The target was an acylphosphatase from Aquincola.

Target sequence: MMMNLAAPVRPTPVLDDPPEHWCARVRGHLHGTGYCDACVQTARRIGLAGWARNRKDGSVEVALHGSVAQLLEMRRWLADGPALAEVRSIEWRQVSCTASTSSRFERRLMV

Starting nanobody, numbered sequentially rather than by an antibody scheme: QVQLQESGGGLEQPGGSLRLSCATSGVTDDIELVGWYRQAPGKQRELVATFFSDGSTIYADFVEGRFTISRDNAKNTVYLQMNGLRPEDTAVYYCHAVLRSRRTGPYLVYWGQGTQVTVSS

A model of the two together, with the target as the first chain:
Amino acid sequence: MMMNLAAPVRPTPVLDDPPEHWCARVRGHLHGTGYCDACVQTARRIGLAGWARNRKDGSVEVALHGSVAQLLEMRRWLADGPALAEVRSIEWRQVSCTASTSSRFERRLMV
Amino acid sequence: QVQLQESGGGLEQPGGSLRLSCATSGVTDDIELVGWYRQAPGKQRELVATFFSDGSTIYADFVEGRFTISRDNAKNTVYLQMNGLRPEDTAVYYCHAVLRSRRTGPYLVYWGQGTQVTVSS
């Protein structure tokens, strides 16, 4: 049993891990592979809120809202995707958004 | 025991620069990320920048290219170079690390004690 987990050295009430918002723009061979739908299914399984959508340029946009642990798990999945996808690059950024948050993960319409 | 030690805070003029350091010690697990958060009085804590184990980075939108996060593996230290400082950057800056002991193990979250950055108005 791994019993060496450590709490923060000095707990501070405002240092709890609040949910974060990470955005990704995924590029590669994604069209026709089911990447966007698989992304939605995976994000829902992990428990993230947010959305994913195809772009007309062939990329996939993903907005993720959740704990750092959930975000890290999703980040690992995004790099691989479903079997037929070939992920060439992912551009990540933090978004300081959003007052109104859905608890759901949605697929949005292509733009 | 895992410890994060921040340093490099202080008082600066608008447009000035500071370099924050986060030294990690006591680490036996793989570090997944090291990041910087900040909290100004009366505000919620917010992410500033993150350095991932694969070398990629995330910056908050408000950084606007002014800050750079980097890692020195030889010193087990992550830096936040802060240029173009503004009064609204005034906050306590906290180092944050997330580790994983094995591929399917739980993520382990650690926080530093914080370092004050003050930019005069």

All structures and binding effects described here are model predictions, and experiments might show something different.

## Variant 1: Y59D

Swapping Y59D in the binder's CDR2 made the modelled interaction stronger. Y59 had formed a backbone-to-backbone hydrogen bond with Q94, on a target strand, whereas D59 only grazed that residue. Elsewhere, binder W111 gained a hydrogen bond to target D17, and binder D61 lost its salt bridge with target R93. These mixed changes did not clearly explain the gain. The variant became the baseline.

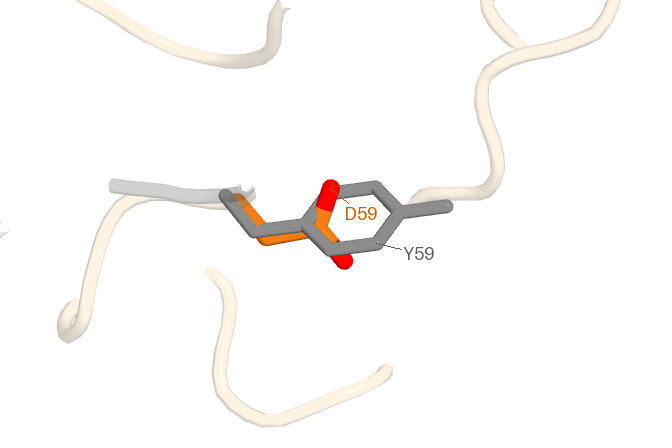
Y59D, with the old side chain in gray and the new one in orange; target residues, blue in these close-ups, are too distant to be drawn here. Here and below, any dashes link polar atoms that lie close in one sampled model; the text goes by what most predictions agree on, which may be fewer bonds.

## Variant 2: F52Y

With F52Y in CDR2, predicted affinity was far lower. F52 had rested against target W22, L72 and R75, where a strand and a helix meet. With tyrosine, the binder could not be placed reliably on the target. The only addition was a hydroxyl, which suggests that this largely hydrophobic site lacked room or a partner for a polar ring tip. F52 stayed.

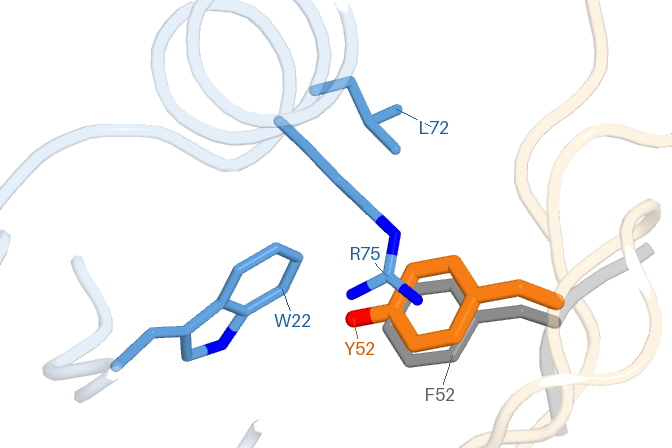
F52Y beside target W22, L72 and R75.

## Variant 3: V109S

The CDR3 swap V109S ranked about level with the baseline. V109 had made a backbone hydrogen bond with target T12 and leaned against T12 and D17. Serine kept that bond, added hydrogen bonds to T12 and D17, and touched target V14. The new polar contacts may have only offset the loss of valine's packing and the cost of stripping water from a hydroxyl. The swap was not kept.

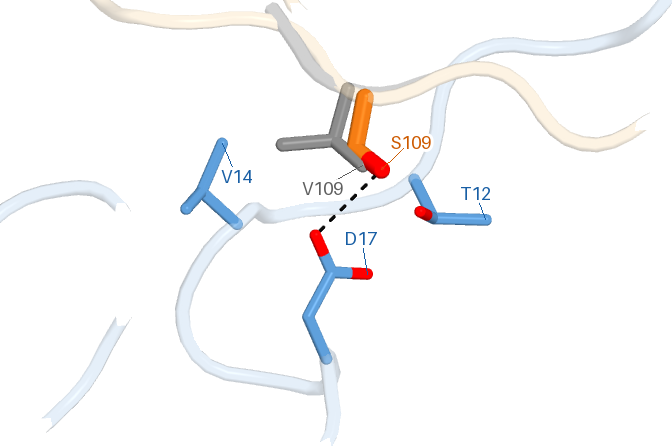
V109S with target T12, V14 and D17.

## Variant 4: Y110W

The modelled interface deteriorated with Y110W in CDR3. Y110 had lain against R10 and P11 in the target's N-terminal loop. Tryptophan kept both contacts and also reached target V9, but binder L108 lost its contact with P11. The larger ring may have disturbed how CDR3 sat along this loop, and the baseline kept its tyrosine.

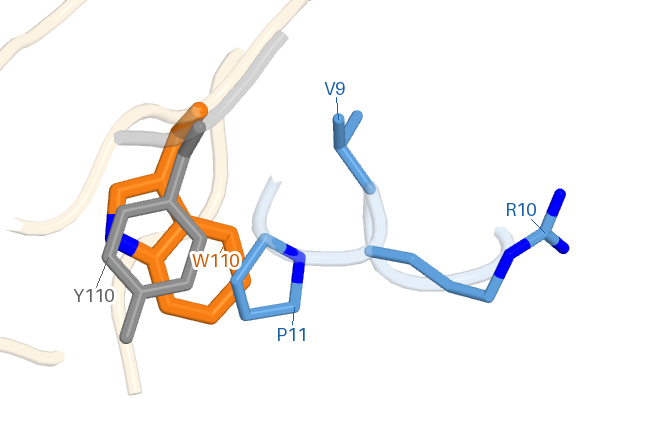
Y110W against target V9, R10 and P11.

## Variant 5: Y110I

Y110I, at the same position, ranked lower than the baseline. Isoleucine made no lasting contact where tyrosine had touched target R10 and P11. Binder L108 also lost P11, and binder H96 and W111 both lost their hydrogen bonds to target D17, although the D61 salt bridge to target R93 returned. A short, branched side chain apparently could not replace a flat ring lying against proline and arginine. The swap was dropped.

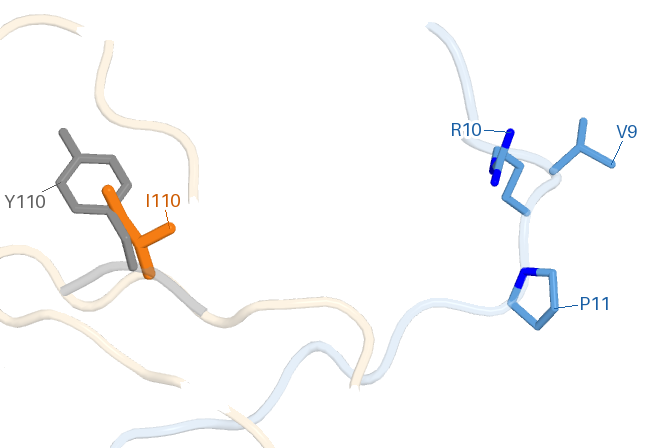
Y110I near target V9, R10 and P11.

## Variant 6: L108G

The predicted effect of L108G in CDR3 was negative. Leucine had covered target P11, and glycine had no side chain to do so. Binder W111 also exchanged its hydrogen bond to target D17 for a contact with V14. Lost hydrophobic contact and a more flexible backbone were both plausible causes. The baseline was unchanged.

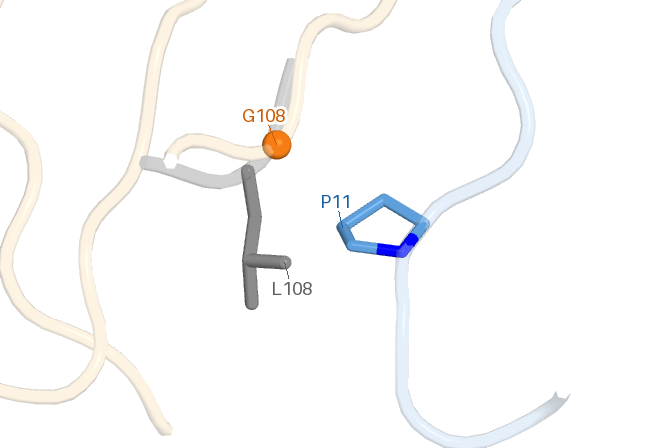
L108G next to target P11.

## Variant 7: F52D and Y110K

Together, F52D and Y110K made the modelled interaction much weaker. No dependable binding arrangement emerged. The pair replaced two aromatic rings with charges, putting aspartate by the hydrophobic target residues W22 and L72 and lysine by target R10. Either could have been harmful, and their effects could not be separated. Neither was kept.

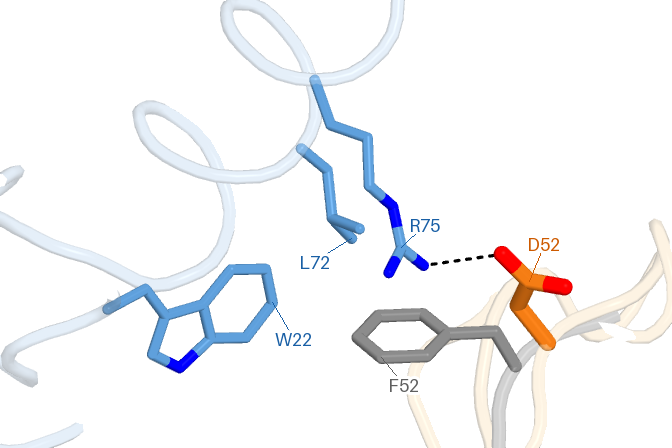
F52D with target W22, L72 and R75.

## Variant 8: S56D and Y110F

Predicted affinity was essentially unchanged by S56D and Y110F. In CDR2, the hydrogen bond from S56 to target R75 became a salt bridge. F110 retained tyrosine's contacts with target R10 and P11 and added V9, suggesting that the ring mattered more than its hydroxyl. Opposing effects could have cancelled, however. The pair was not carried forward.

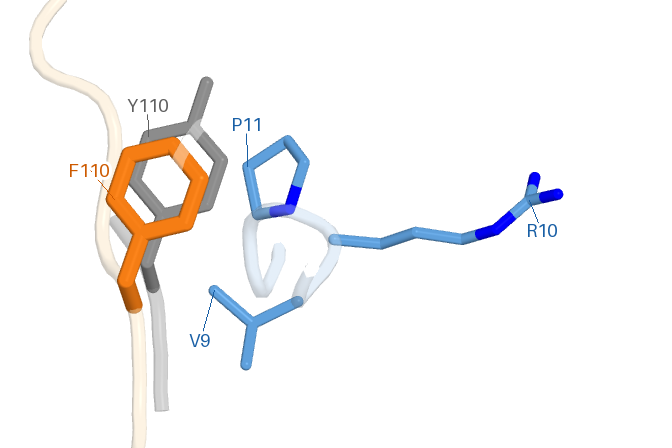
Y110F alongside target V9, R10 and P11.

## Variant 9: L33G, D54I and Y110H

The combination of L33G, D54I and Y110H ranked far lower. Its position on the target was too uncertain for new contacts to be read. The swaps removed the CDR1 leucine that touched target L72, removed the CDR2 charge that paired with target R75, and put a smaller, more polar ring by target R10 and P11. No single swap could be blamed, and all were discarded.

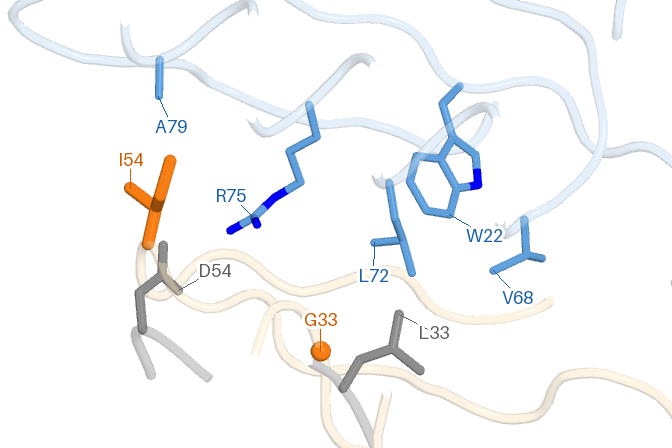
L33G and D54I among target W22, V68, L72, R75 and A79.

## Variant 10: V98T

V98T in CDR3 caused the modelled interface to deteriorate sharply. Valine had only brushed the target's helical V68 and L72, and threonine brushed just L72. Other contacts also disappeared: binder Y37 no longer lay against target E20, H96 lost its hydrogen bond to target D17, and L108 left target P11. Binder D61 regained its salt bridge to target R93.

Threonine is about the size of valine, so its polarity may have unsettled a nonpolar spot supporting CDR3. The light direct contacts alone did not account for so large a loss. V98 was retained.

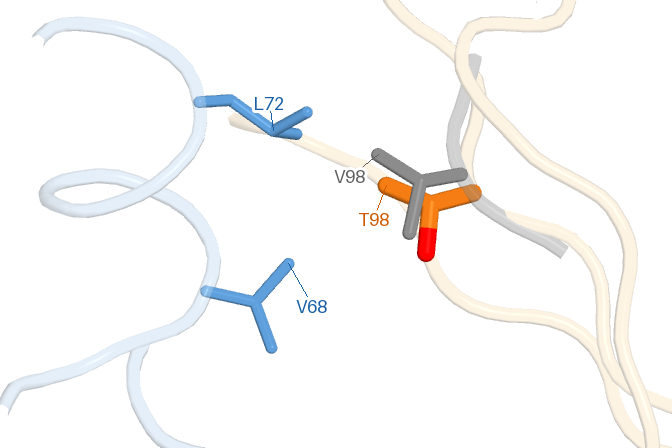
V98T near target V68 and L72.

## Variant 11: Y107R

Y107R in CDR3 had a neutral predicted effect. Y107 had sat against A69 and L72 on the target helix and hydrogen-bonded to E73. Arginine preserved the packing and formed a salt bridge with E73, but it also brought a positive charge close to target R76, and binder W111 lost its bond to target D17. Attraction and repulsion may have balanced on this mixed-charge surface. The baseline stood.

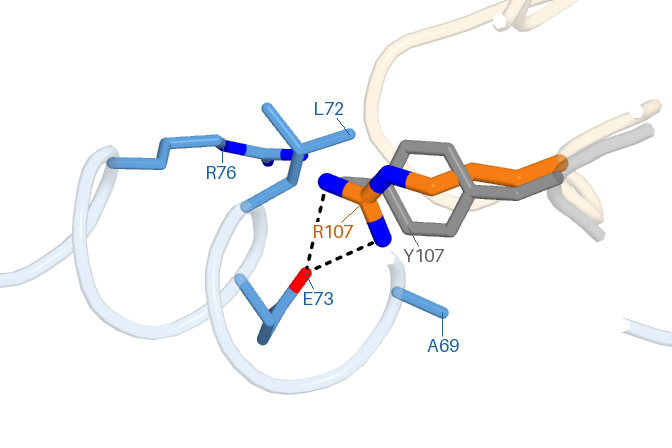
Y107R facing target A69, L72, E73 and R76.

## Variant 12: F52P and L108W

Predicted affinity was lower with F52P and L108W. Proline touched target R75 but lost phenylalanine's contacts with W22 and L72, while W108 still met target P11. The binder shifted on the target, losing the hydrogen bonds from its S56 to R75 and from its W111 to D17. The missing ring at position 52 was a plausible cause, though the tryptophan could have contributed. Both swaps were set aside.

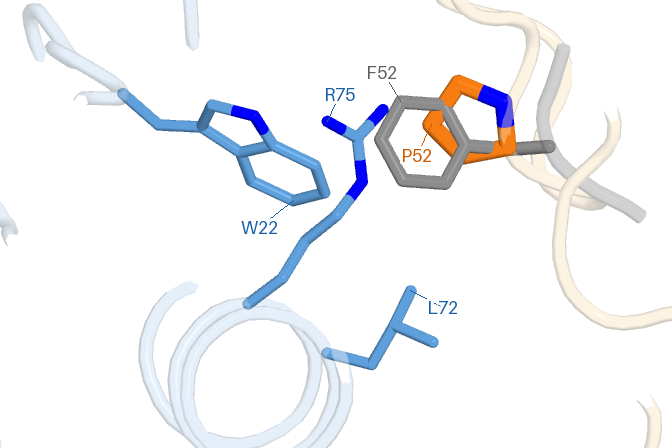
F52P by target W22, L72 and R75.

## Variant 13: I58L and Y107H

Pairing I58L with Y107H left the modelled interaction about as strong as before. In CDR2, L58 kept isoleucine's contacts with the target strand residues W22, R93 and Q94, but not W92. H107 still lay against target A69 and L72, without the hydrogen bond to E73. Binder E32 gained a contact with L72. Most of the packing survived, which may explain the tolerance. Neither swap was adopted here.

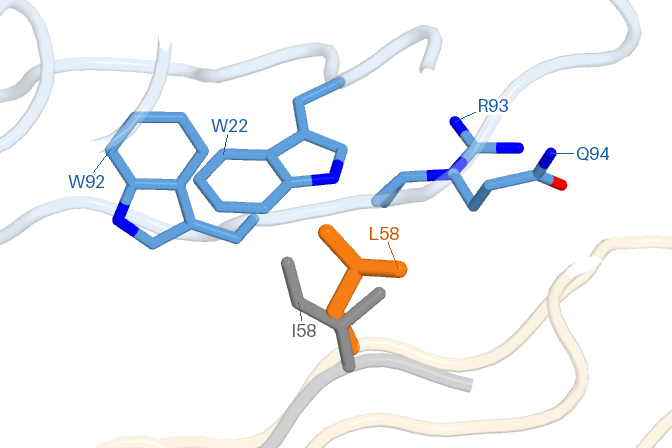
I58L against target W22, W92, R93 and Q94.

## Variant 14: I58L, L108Y and V109S

The modelled interface improved with I58L, L108Y and V109S. This time L58 touched all of target W22, W92, R93 and Q94, and its neighbour D59 formed a backbone hydrogen bond with Q94. Y108 took over leucine's contact with target P11, offering a flat face of the kind that often suits proline. S109 kept the backbone bond to target T12 and hydrogen-bonded to D17.

V109S alone and I58L in another pairing had changed little. That made L108Y a candidate for the gain, but it was never tested alone and the swaps may have cooperated. All three entered the baseline.

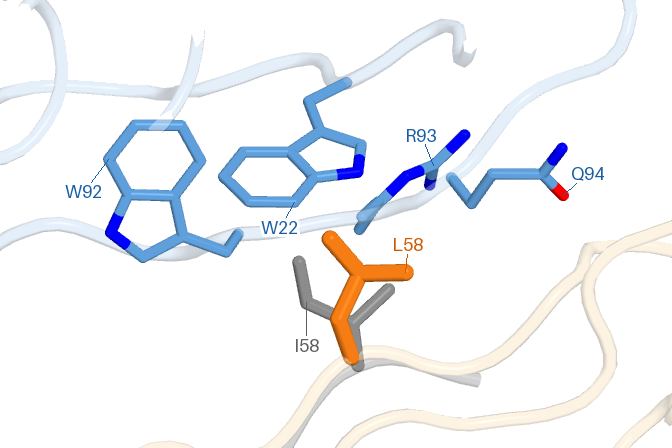
I58L with target W22, W92, R93 and Q94.

## Variant 15: V34T and S56D

With V34T and S56D, the design ranked higher than the baseline. Neither valine nor threonine at CDR1 position 34 made persistent contact with the target. D56 again replaced a hydrogen bond with a salt bridge to target R75, joining binder D54 at that arginine. This charge pairing could have helped, but S56D had brought no gain alongside Y110F, so an indirect effect of T34 or of the newer baseline was also possible. Both swaps were carried forward.

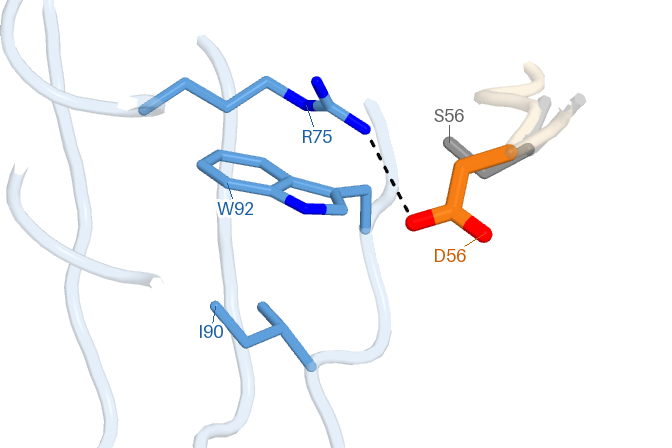
S56D near target R75, I90 and W92.

## Variant 16: V98A and P106A

The CDR3 swaps V98A and P106A weakened the modelled interaction. In this baseline V98 rested on target V68, whereas alanine barely reached V68 and L72. Position 106 had no regular target contact before or after. Farther away, binder V2 lost its backbone bond and packing with target V9, and binder Y37 lost target P18. The result was consistent with a need for valine's nonpolar bulk, although removing the proline could also have loosened CDR3. The pair was dropped.

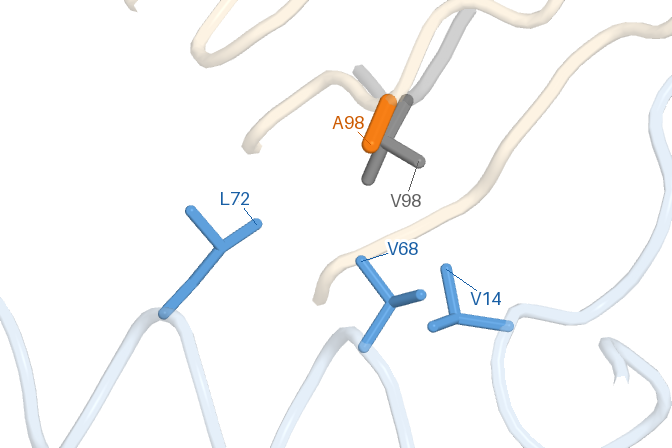
V98A beside target V14, V68 and L72.

## Variant 17: L99G and Y110F

L99G and Y110F in CDR3 produced no clear change in predicted affinity. Position 99 stayed off the target, and F110 kept tyrosine's contacts with target V9 and P11 but not R10. Binder Y107 lost its contacts with target E73, and S109 lost a hydrogen bond to target T12, while binder L4 gained a contact with V9. A six-membered aromatic ring again seemed sufficient at position 110. The baseline remained as it was.

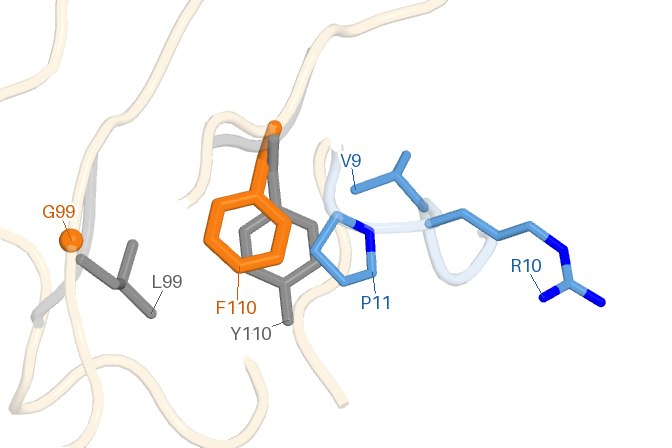
Y110F and L99G, with target V9, R10 and P11.

## Variant 18: L99G

On its own, L99G ranked about the same as the baseline. Neither leucine nor glycine engaged the target. Binder L4 replaced V2 in lying against target V9, and binder Y107 again lost its contacts with target E73, which suggested that this interaction was dispensable. The swap was not kept.

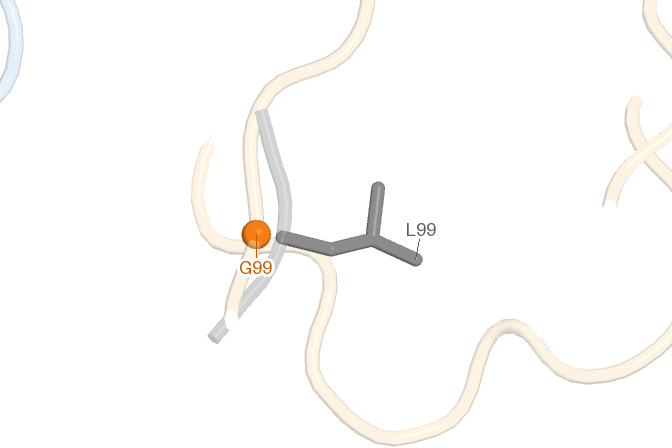
L99G, with no target residue near enough to be drawn.

## The final design

Variant 15 was the best overall, carrying V34T, S56D, I58L, Y59D, L108Y and V109S. It ranked far higher than the starting nanobody, and its interface was predicted with confidence.

Final sequence: QVQLQESGGGLEQPGGSLRLSCATSGVTDDIELTGWYRQAPGKQRELVATFFSDGDTLDADFVEGRFTISRDNAKNTVYLQMNGLRPEDTAVYYCHAVLRSRRTGPYYSYWGQGTQVTVSS

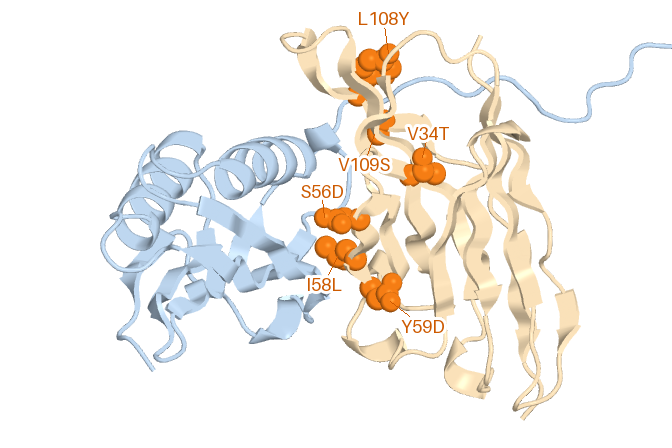
The final complex, with the target in pale blue, the binder in pale orange and the side chains that differ from the start as orange spheres.

## What the predictions favored

Around target W22, L72 and R75, the predictions favored a nonpolar core with acidic residues beside it. Binder F52 and L33 supplied the packing, while D54 and D56 paired with R75. Next to them, an aliphatic side chain at binder position 58 covered target W22 and W92 to Q94, and D59 bonded to the Q94 backbone. Every variant that replaced F52 ranked lower, even the one that only added a hydroxyl.

Along the target's N-terminal loop, the favored binder had tyrosine at 108 against P11 and tyrosine or phenylalanine at 110 against V9 to P11. Valine or serine at 109 held the backbone bond to T12, and binder H96, S109 and W111 offered hydrogen bonds to target D17. Near the target helix, valine was preferred at binder position 98, whereas 107 tolerated several side chains that kept contact with A69 and L72.

The predictions argued against a polar group at binder position 52 or 98, glycine at 108, and isoleucine or tryptophan at 110. They also gave little reason to add hydrogen bonds or salt bridges for their own sake, since several such additions left predicted affinity unchanged.